A methionine on a loop of the target, an N-acetyltransferase from Janibacter, lay against a helix of the 88-residue minibinder examined here. The site also included neighbouring strands, loops and a helix. All structures were computer models, and their effects on binding were predicted rather than measured.

Target sequence: MSELSWPRQAGPLSLRRPTPEALNQVLTWRNSPEVTQWLLSTTVDPDAWREDWLTVQDGDVAVLAFVDDDVVGTGSLWVQDAMGQRHTGHDIWSRAQGGMAYTIDPAHRGHGYATHLARALLSIAFDDLGLHRVTAGCFADNTPSWRAMERIGMRREQHGVKDSWHAELGWLDGYTYGILREEWGAVSPDEVTATE

Starting binder sequence: MSEEYRILTEEEFKKIRKEIKKIAREALEENTAAAKKEAAKKLDAIKKELNDYDISYDHQKQLHDLFPMFKMASSPANAGVSLSPFDD

The starting design served as the first lead, and each variant was compared with the current lead.

## Aspartate at position 57

With aspartate in place of Tyr57, the binder was predicted to bind about as well as before. The tyrosine, in the binder's third helix, had rested against target Met83, whereas aspartate kept no stable contact. Binder Gln60, Lys61 and His64 also lay against Met83, which may have made the ring dispensable. The mutation was not retained.

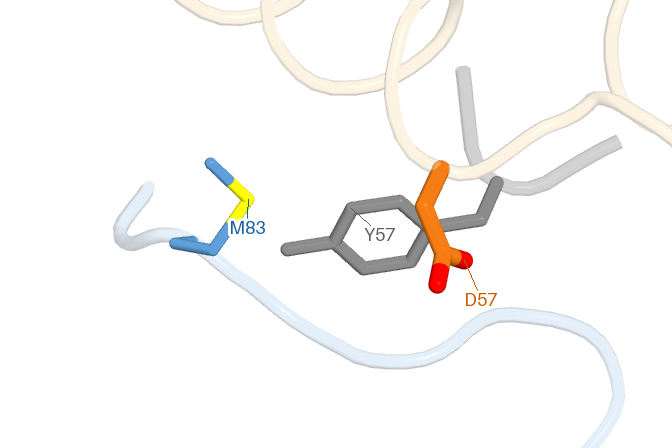
Aspartate in place of Tyr57 near target Met83, with the old side chain in gray, the new one in orange and target residues in blue. Dashes in these pictures mark polar contacts in a single prediction; the text counts only contacts that most of the models share.

## Proline at position 40

Proline in place of Ala40 was predicted to bind worse and was dropped. The alanine only grazed target Gln57, and the variant could not be placed reliably on the target. Proline lacks a backbone amide hydrogen and may have distorted the binder's second helix here.

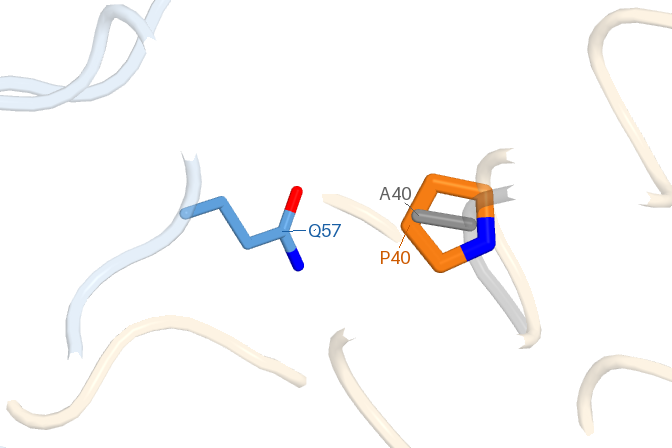
Proline in place of Ala40, with target Gln57.

## Lysine at position 79

Lysine in place of Ala79 gave a variant predicted to bind worse, so the lead stood. This binder loop residue had made a backbone hydrogen bond to target Ser41. With lysine, no dependable binding arrangement emerged, possibly because the long side chain did not fit.

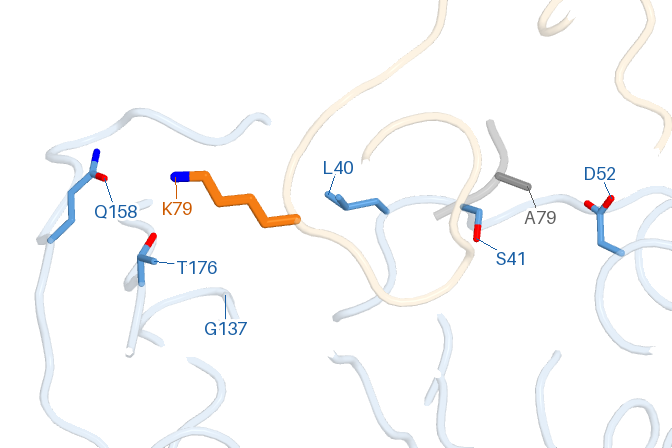
Lysine in place of Ala79, overlaid on the earlier pose, with target residues including Leu40, Ser41 and Asp52.

## Isoleucine at position 79

With isoleucine in place of Ala79, predicted binding was worse, and alanine stayed. The placement of the binder, and thus its bond to target Ser41, was again uncertain. Since charged and hydrophobic replacements both fared poorly, bulk was the likelier problem.

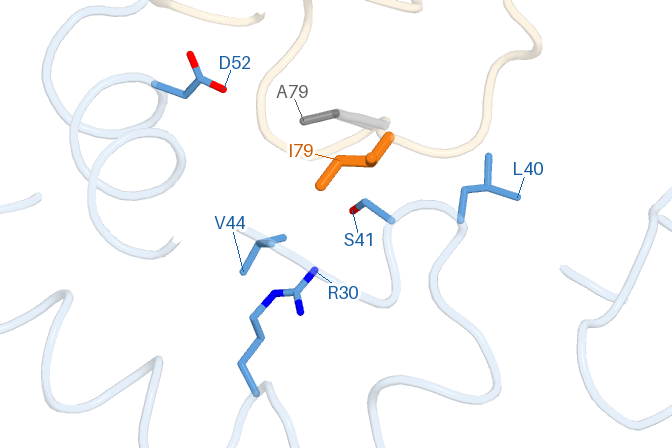
Isoleucine in place of Ala79, overlaid on the earlier pose, with target residues including Ser41, Val44 and Asp52.

## Lysine at position 33

The variant with lysine in place of Ala33 was predicted to bind far worse and was discarded. The alanine, in the second helix, sat against target Glu51. Lysine might have paired with that acid, but the complex became uncertain, suggesting too little room between the two helices.

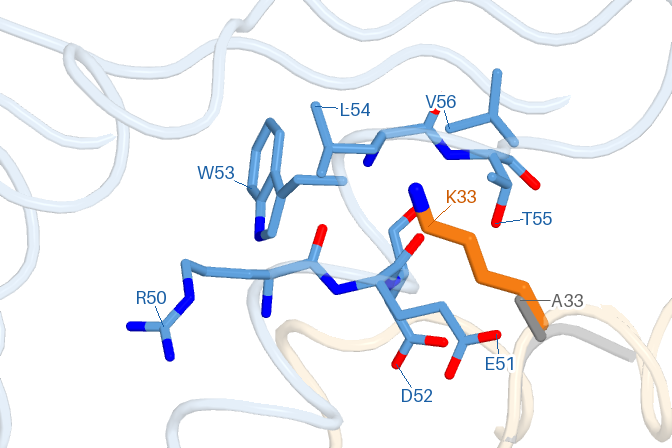
Lysine in place of Ala33, overlaid on the earlier pose, with target Arg50 through Val56.

## Isoleucine at position 32

Isoleucine in place of Thr32 was predicted to bind far worse, leaving the lead unchanged. The threonine only brushed target Asp52, too little contact to explain why the variant lacked a reliable pose. Its hydroxyl may have capped the start of the binder's second helix, which isoleucine cannot do.

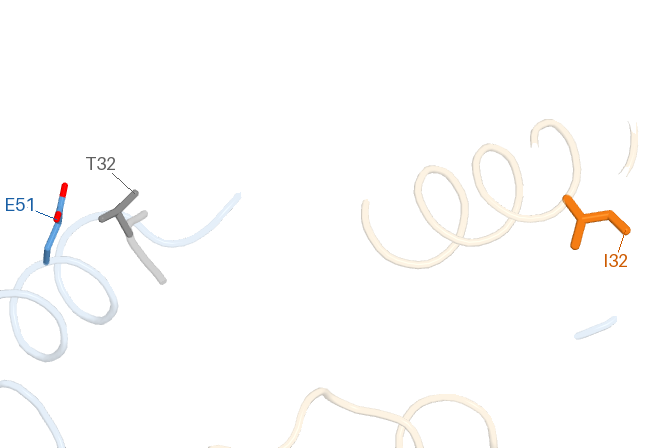
Isoleucine in place of Thr32, overlaid on the earlier pose, with target Glu51.

## Leucine at position 47

For leucine in place of Lys47, the prediction was far worse binding, and lysine was kept. From the second helix, the lysine had formed a salt bridge with target Asp81. The variant could not be positioned with confidence, plausibly because leucine left that carboxylate without its partner.

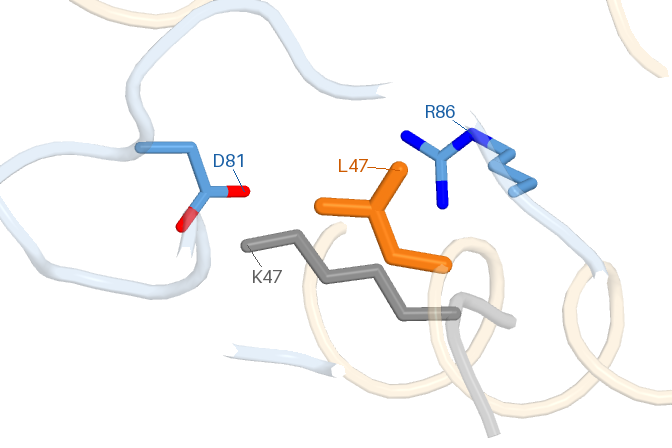
Leucine in place of Lys47, with target Asp81 and Arg86.

## Asparagine at position 77

Asparagine in place of Ala77 left predicted binding essentially unchanged and was not adopted. This loop alanine had lightly touched target Ser41, Trp53, Ser76 and Ala101. Asparagine settled against Trp53 and Ala101 and hydrogen-bonded to target Thr74, Ser76 and the Ala101 backbone. The cost of stripping water from its amide may have offset these gains.

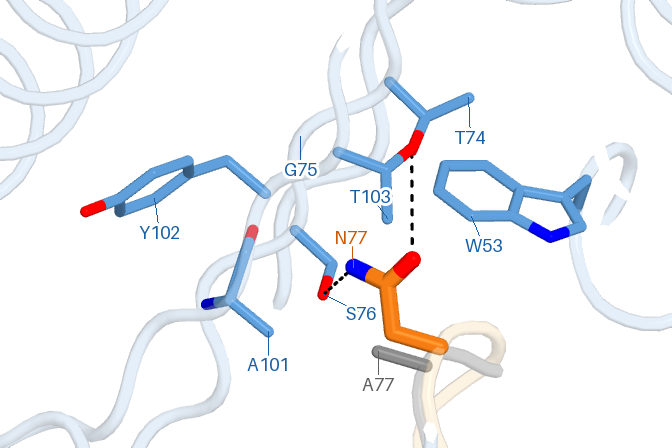
Asparagine in place of Ala77, with target residues including Trp53, Thr74, Ser76 and Ala101.

## Arginine at position 37

With arginine in place of Lys37, the binder was predicted to bind better and became the current lead. The lysine, in the second helix, had no lasting target contact, while arginine hydrogen-bonded to the backbone of target Thr55 and Val56. Its longer reach and broad guanidinium group probably suited this loop's carbonyls. Elsewhere, binder Asp54 gained a hydrogen bond to target His87, while binder Asn51 and Ser75 lost theirs to target Arg86 and Ser76, respectively.

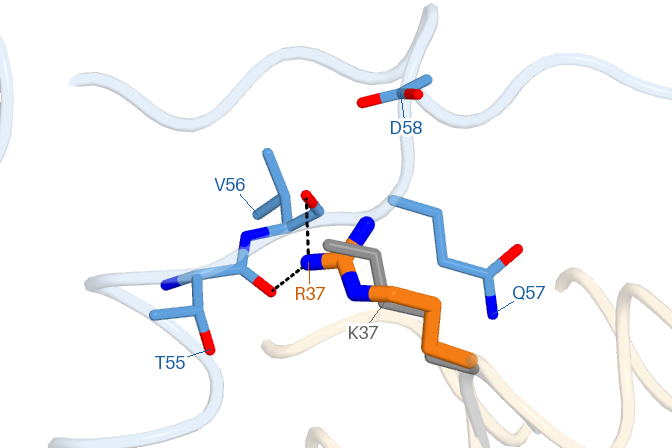
Arginine in place of Lys37, with target Thr55, Val56, Gln57 and Asp58.

## Serine at position 79

Serine in place of Ala79 was predicted to bind better and joined Arg37 in the lead. It preserved the backbone bond to target Ser41, nestled against target Trp49 and Asp52, and hydrogen-bonded to Asp52. A hydroxyl was apparently small enough to fit where lysine and isoleucine had not.

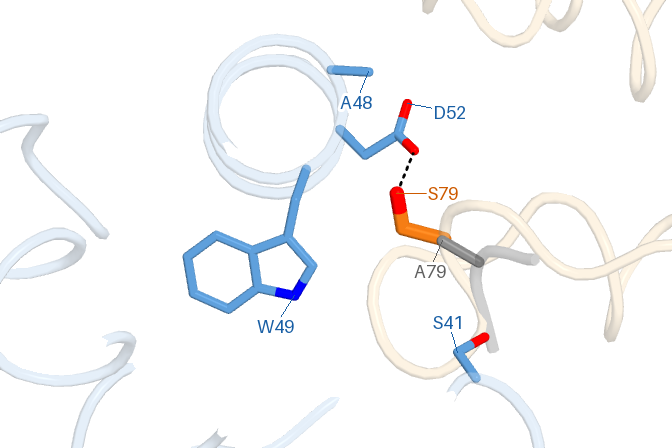
Serine in place of Ala79, with target Ser41, Ala48, Trp49 and Asp52.

## Tyrosine at position 37

Tyrosine in place of Arg37 produced a variant predicted to bind far worse, so arginine remained. In the current lead, the arginine only skimmed target Thr55, yet replacing it left no trustworthy pose. The position may have needed the flexibility or positive charge shared by lysine and arginine.

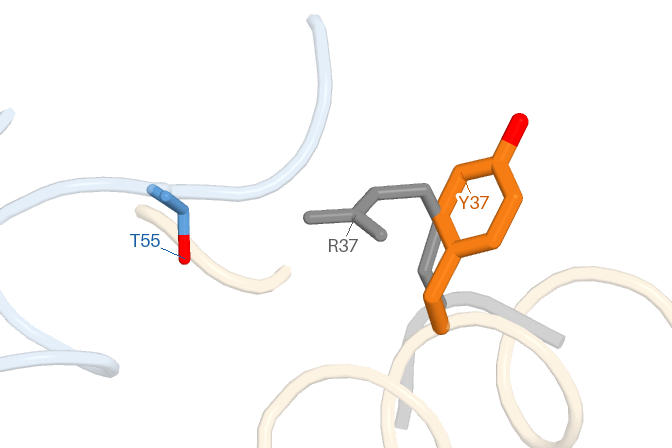
Tyrosine in place of Arg37, overlaid on the earlier pose, with target Thr55.

## Histidine at position 36

With histidine in place of Lys36, predicted binding was far worse, and the mutation was rejected. This second-helix lysine had formed a salt bridge with target Asp52. Histidine, shorter and mostly neutral, probably could not sustain it, and the modelled complex became unreliable.

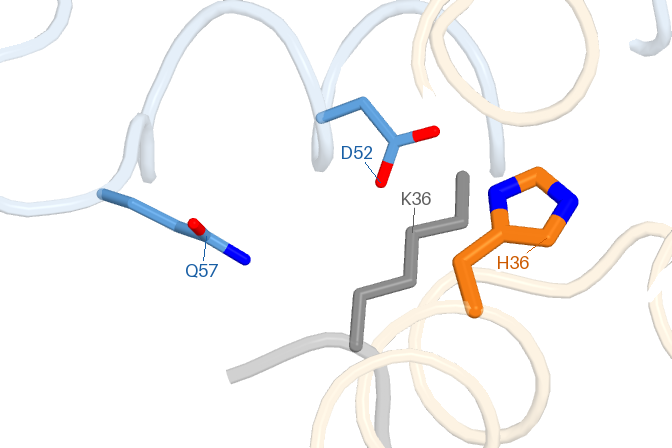
Histidine in place of Lys36, with target Asp52 and Gln57.

## Asparagine at position 81

The variant with asparagine in place of Val81 was predicted to bind far worse and was set aside. Valine, in the binder's final loop, had lain against target Leu40, whereas asparagine held no persistent contact. A polar amide was presumably a poor partner for leucine. Binder Pro68 also lost a backbone hydrogen bond to target Gln80.

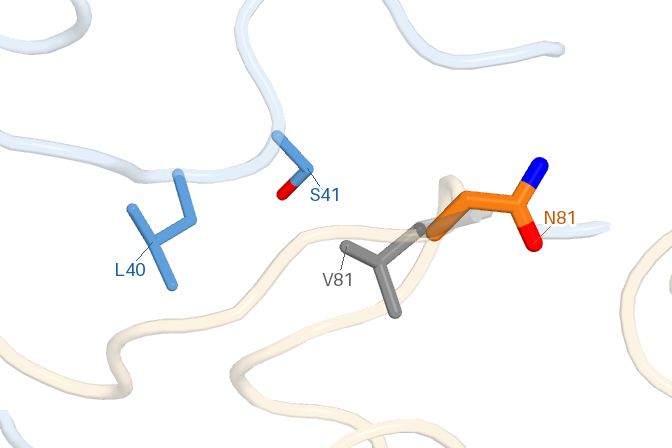
Asparagine in place of Val81, with target Leu40 and Ser41.

## Arginine at position 71

Arginine in place of Lys71 made no appreciable difference to predicted binding and was not kept. Both residues, in the third helix, formed a salt bridge with target Asp60. Arginine exchanged lysine's contacts with target Gln57 and Trp78 for a hydrogen bond to the target's Asp58 backbone, and approached the like-charged target Arg95. Binder Ser74 lost its bond to Gln57, while binder Lys36 gained a backbone bond to it. These changes apparently balanced.

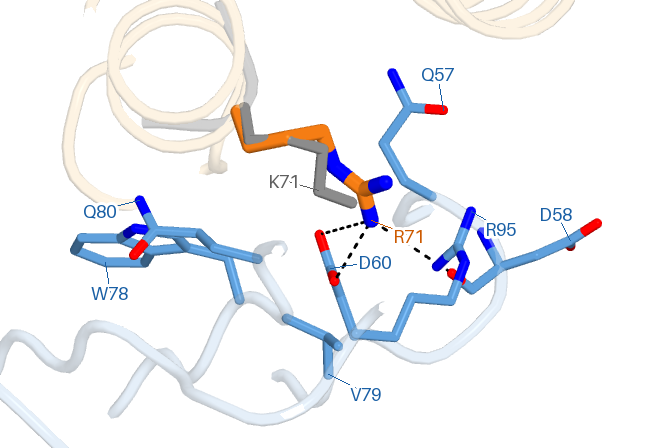
Arginine in place of Lys71, with target residues including Gln57, Asp58, Asp60, Trp78 and Arg95.

## Histidine at position 5

With histidine in place of Tyr5, the binder was predicted to bind much as before, and the lead stood. Either ring, on the binder's first loop, rested on target His87. Histidine added a hydrogen bond to it, perhaps worth little in competition with water.

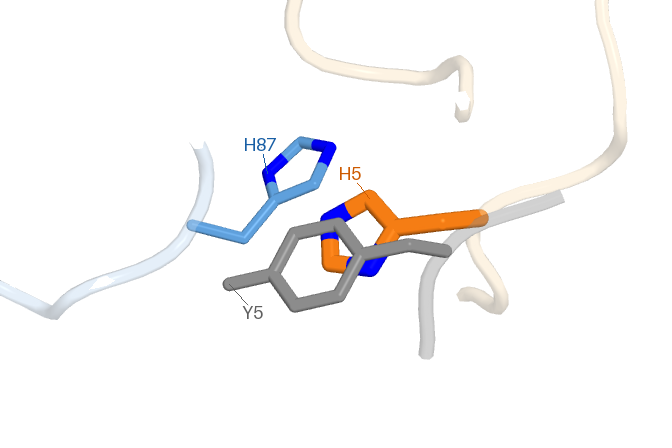
Histidine in place of Tyr5, with target His87.

## Glutamine at position 80

Glutamine in place of Gly80 was predicted to bind far worse and was discarded. Glycine had grazed target Ser41, and glutamine added only a faint contact with target Thr43. Binder Ser79 lost its packing against target Trp49 and Asp52, and binder Pro68 its backbone bond to target Gln80. The binder's loop may have required a conformation that favors glycine.

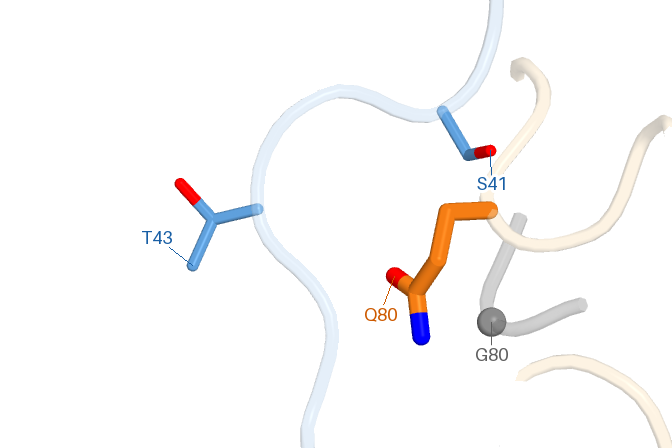
Glutamine in place of Gly80, with target Ser41 and Thr43.

## Valine at position 68

For valine in place of Pro68, the prediction was better binding, and the mutation was carried forward. Valine still lay against target Gln80 but lacked proline's backbone hydrogen bond to it, so the contacts did not explain the gain. Restoring an amide hydrogen may have steadied the binder's third helix.

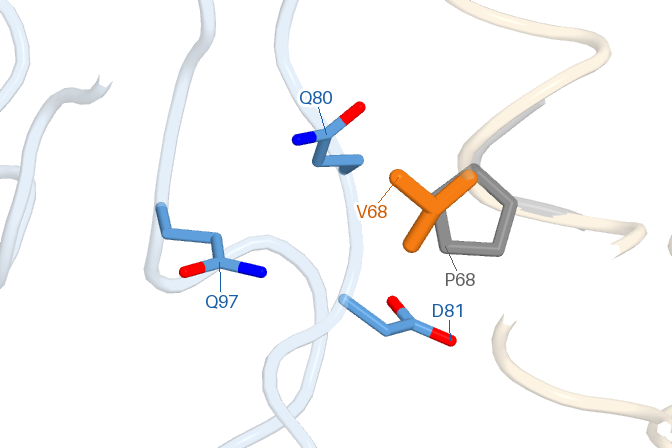
Valine in place of Pro68, with target Gln80, Asp81 and Gln97.

## The final design and the target's preferences

The best design combined Arg37, Ser79 and Val68. It was predicted to bind far better than the starting design, and its interface was modelled with confidence.

Final binder sequence: MSEEYRILTEEEFKKIRKEIKKIAREALEENTAAAKREAAKKLDAIKKELNDYDISYDHQKQLHDLFVMFKMASSPANSGVSLSPFDD

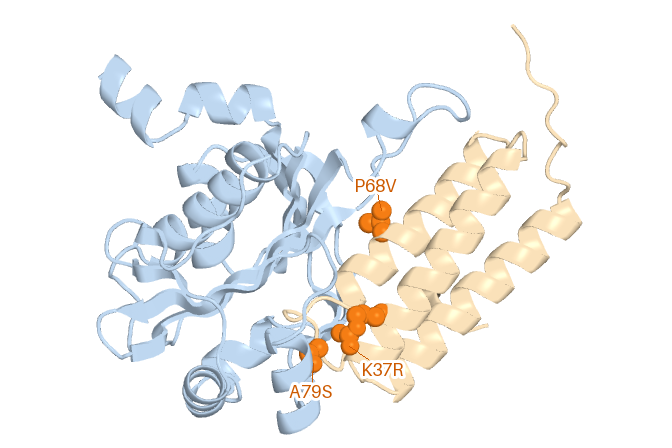
The final complex, with the target in pale blue, the binder in pale orange and side chains that differ from the start as orange spheres.

The predictions favored positive side chains facing the target's acids: binder Lys36 at Asp52, Lys47 at Asp81, and lysine or arginine at position 71 near Asp60. They also favored arginine at 37, although it made no firm contact in the final model, and valine over proline at 68. Binder Gln60, Lys61 and His64 covered target Met83, and Met72 and Ser75 lay against target Trp78, but these positions were not varied.

In the binder's final loop, the predictions favored a small hydroxyl at 79, glycine at 80 and a hydrophobic residue at 81 against target Leu40. Binder positions 5, 57 and 77 tolerated the replacements tried. The changes to avoid, by prediction, were added bulk at 33, 79 or 80, isoleucine at 32, tyrosine at 37, proline at 40, a polar amide at 81 and loss of positive charge at 36 or 47.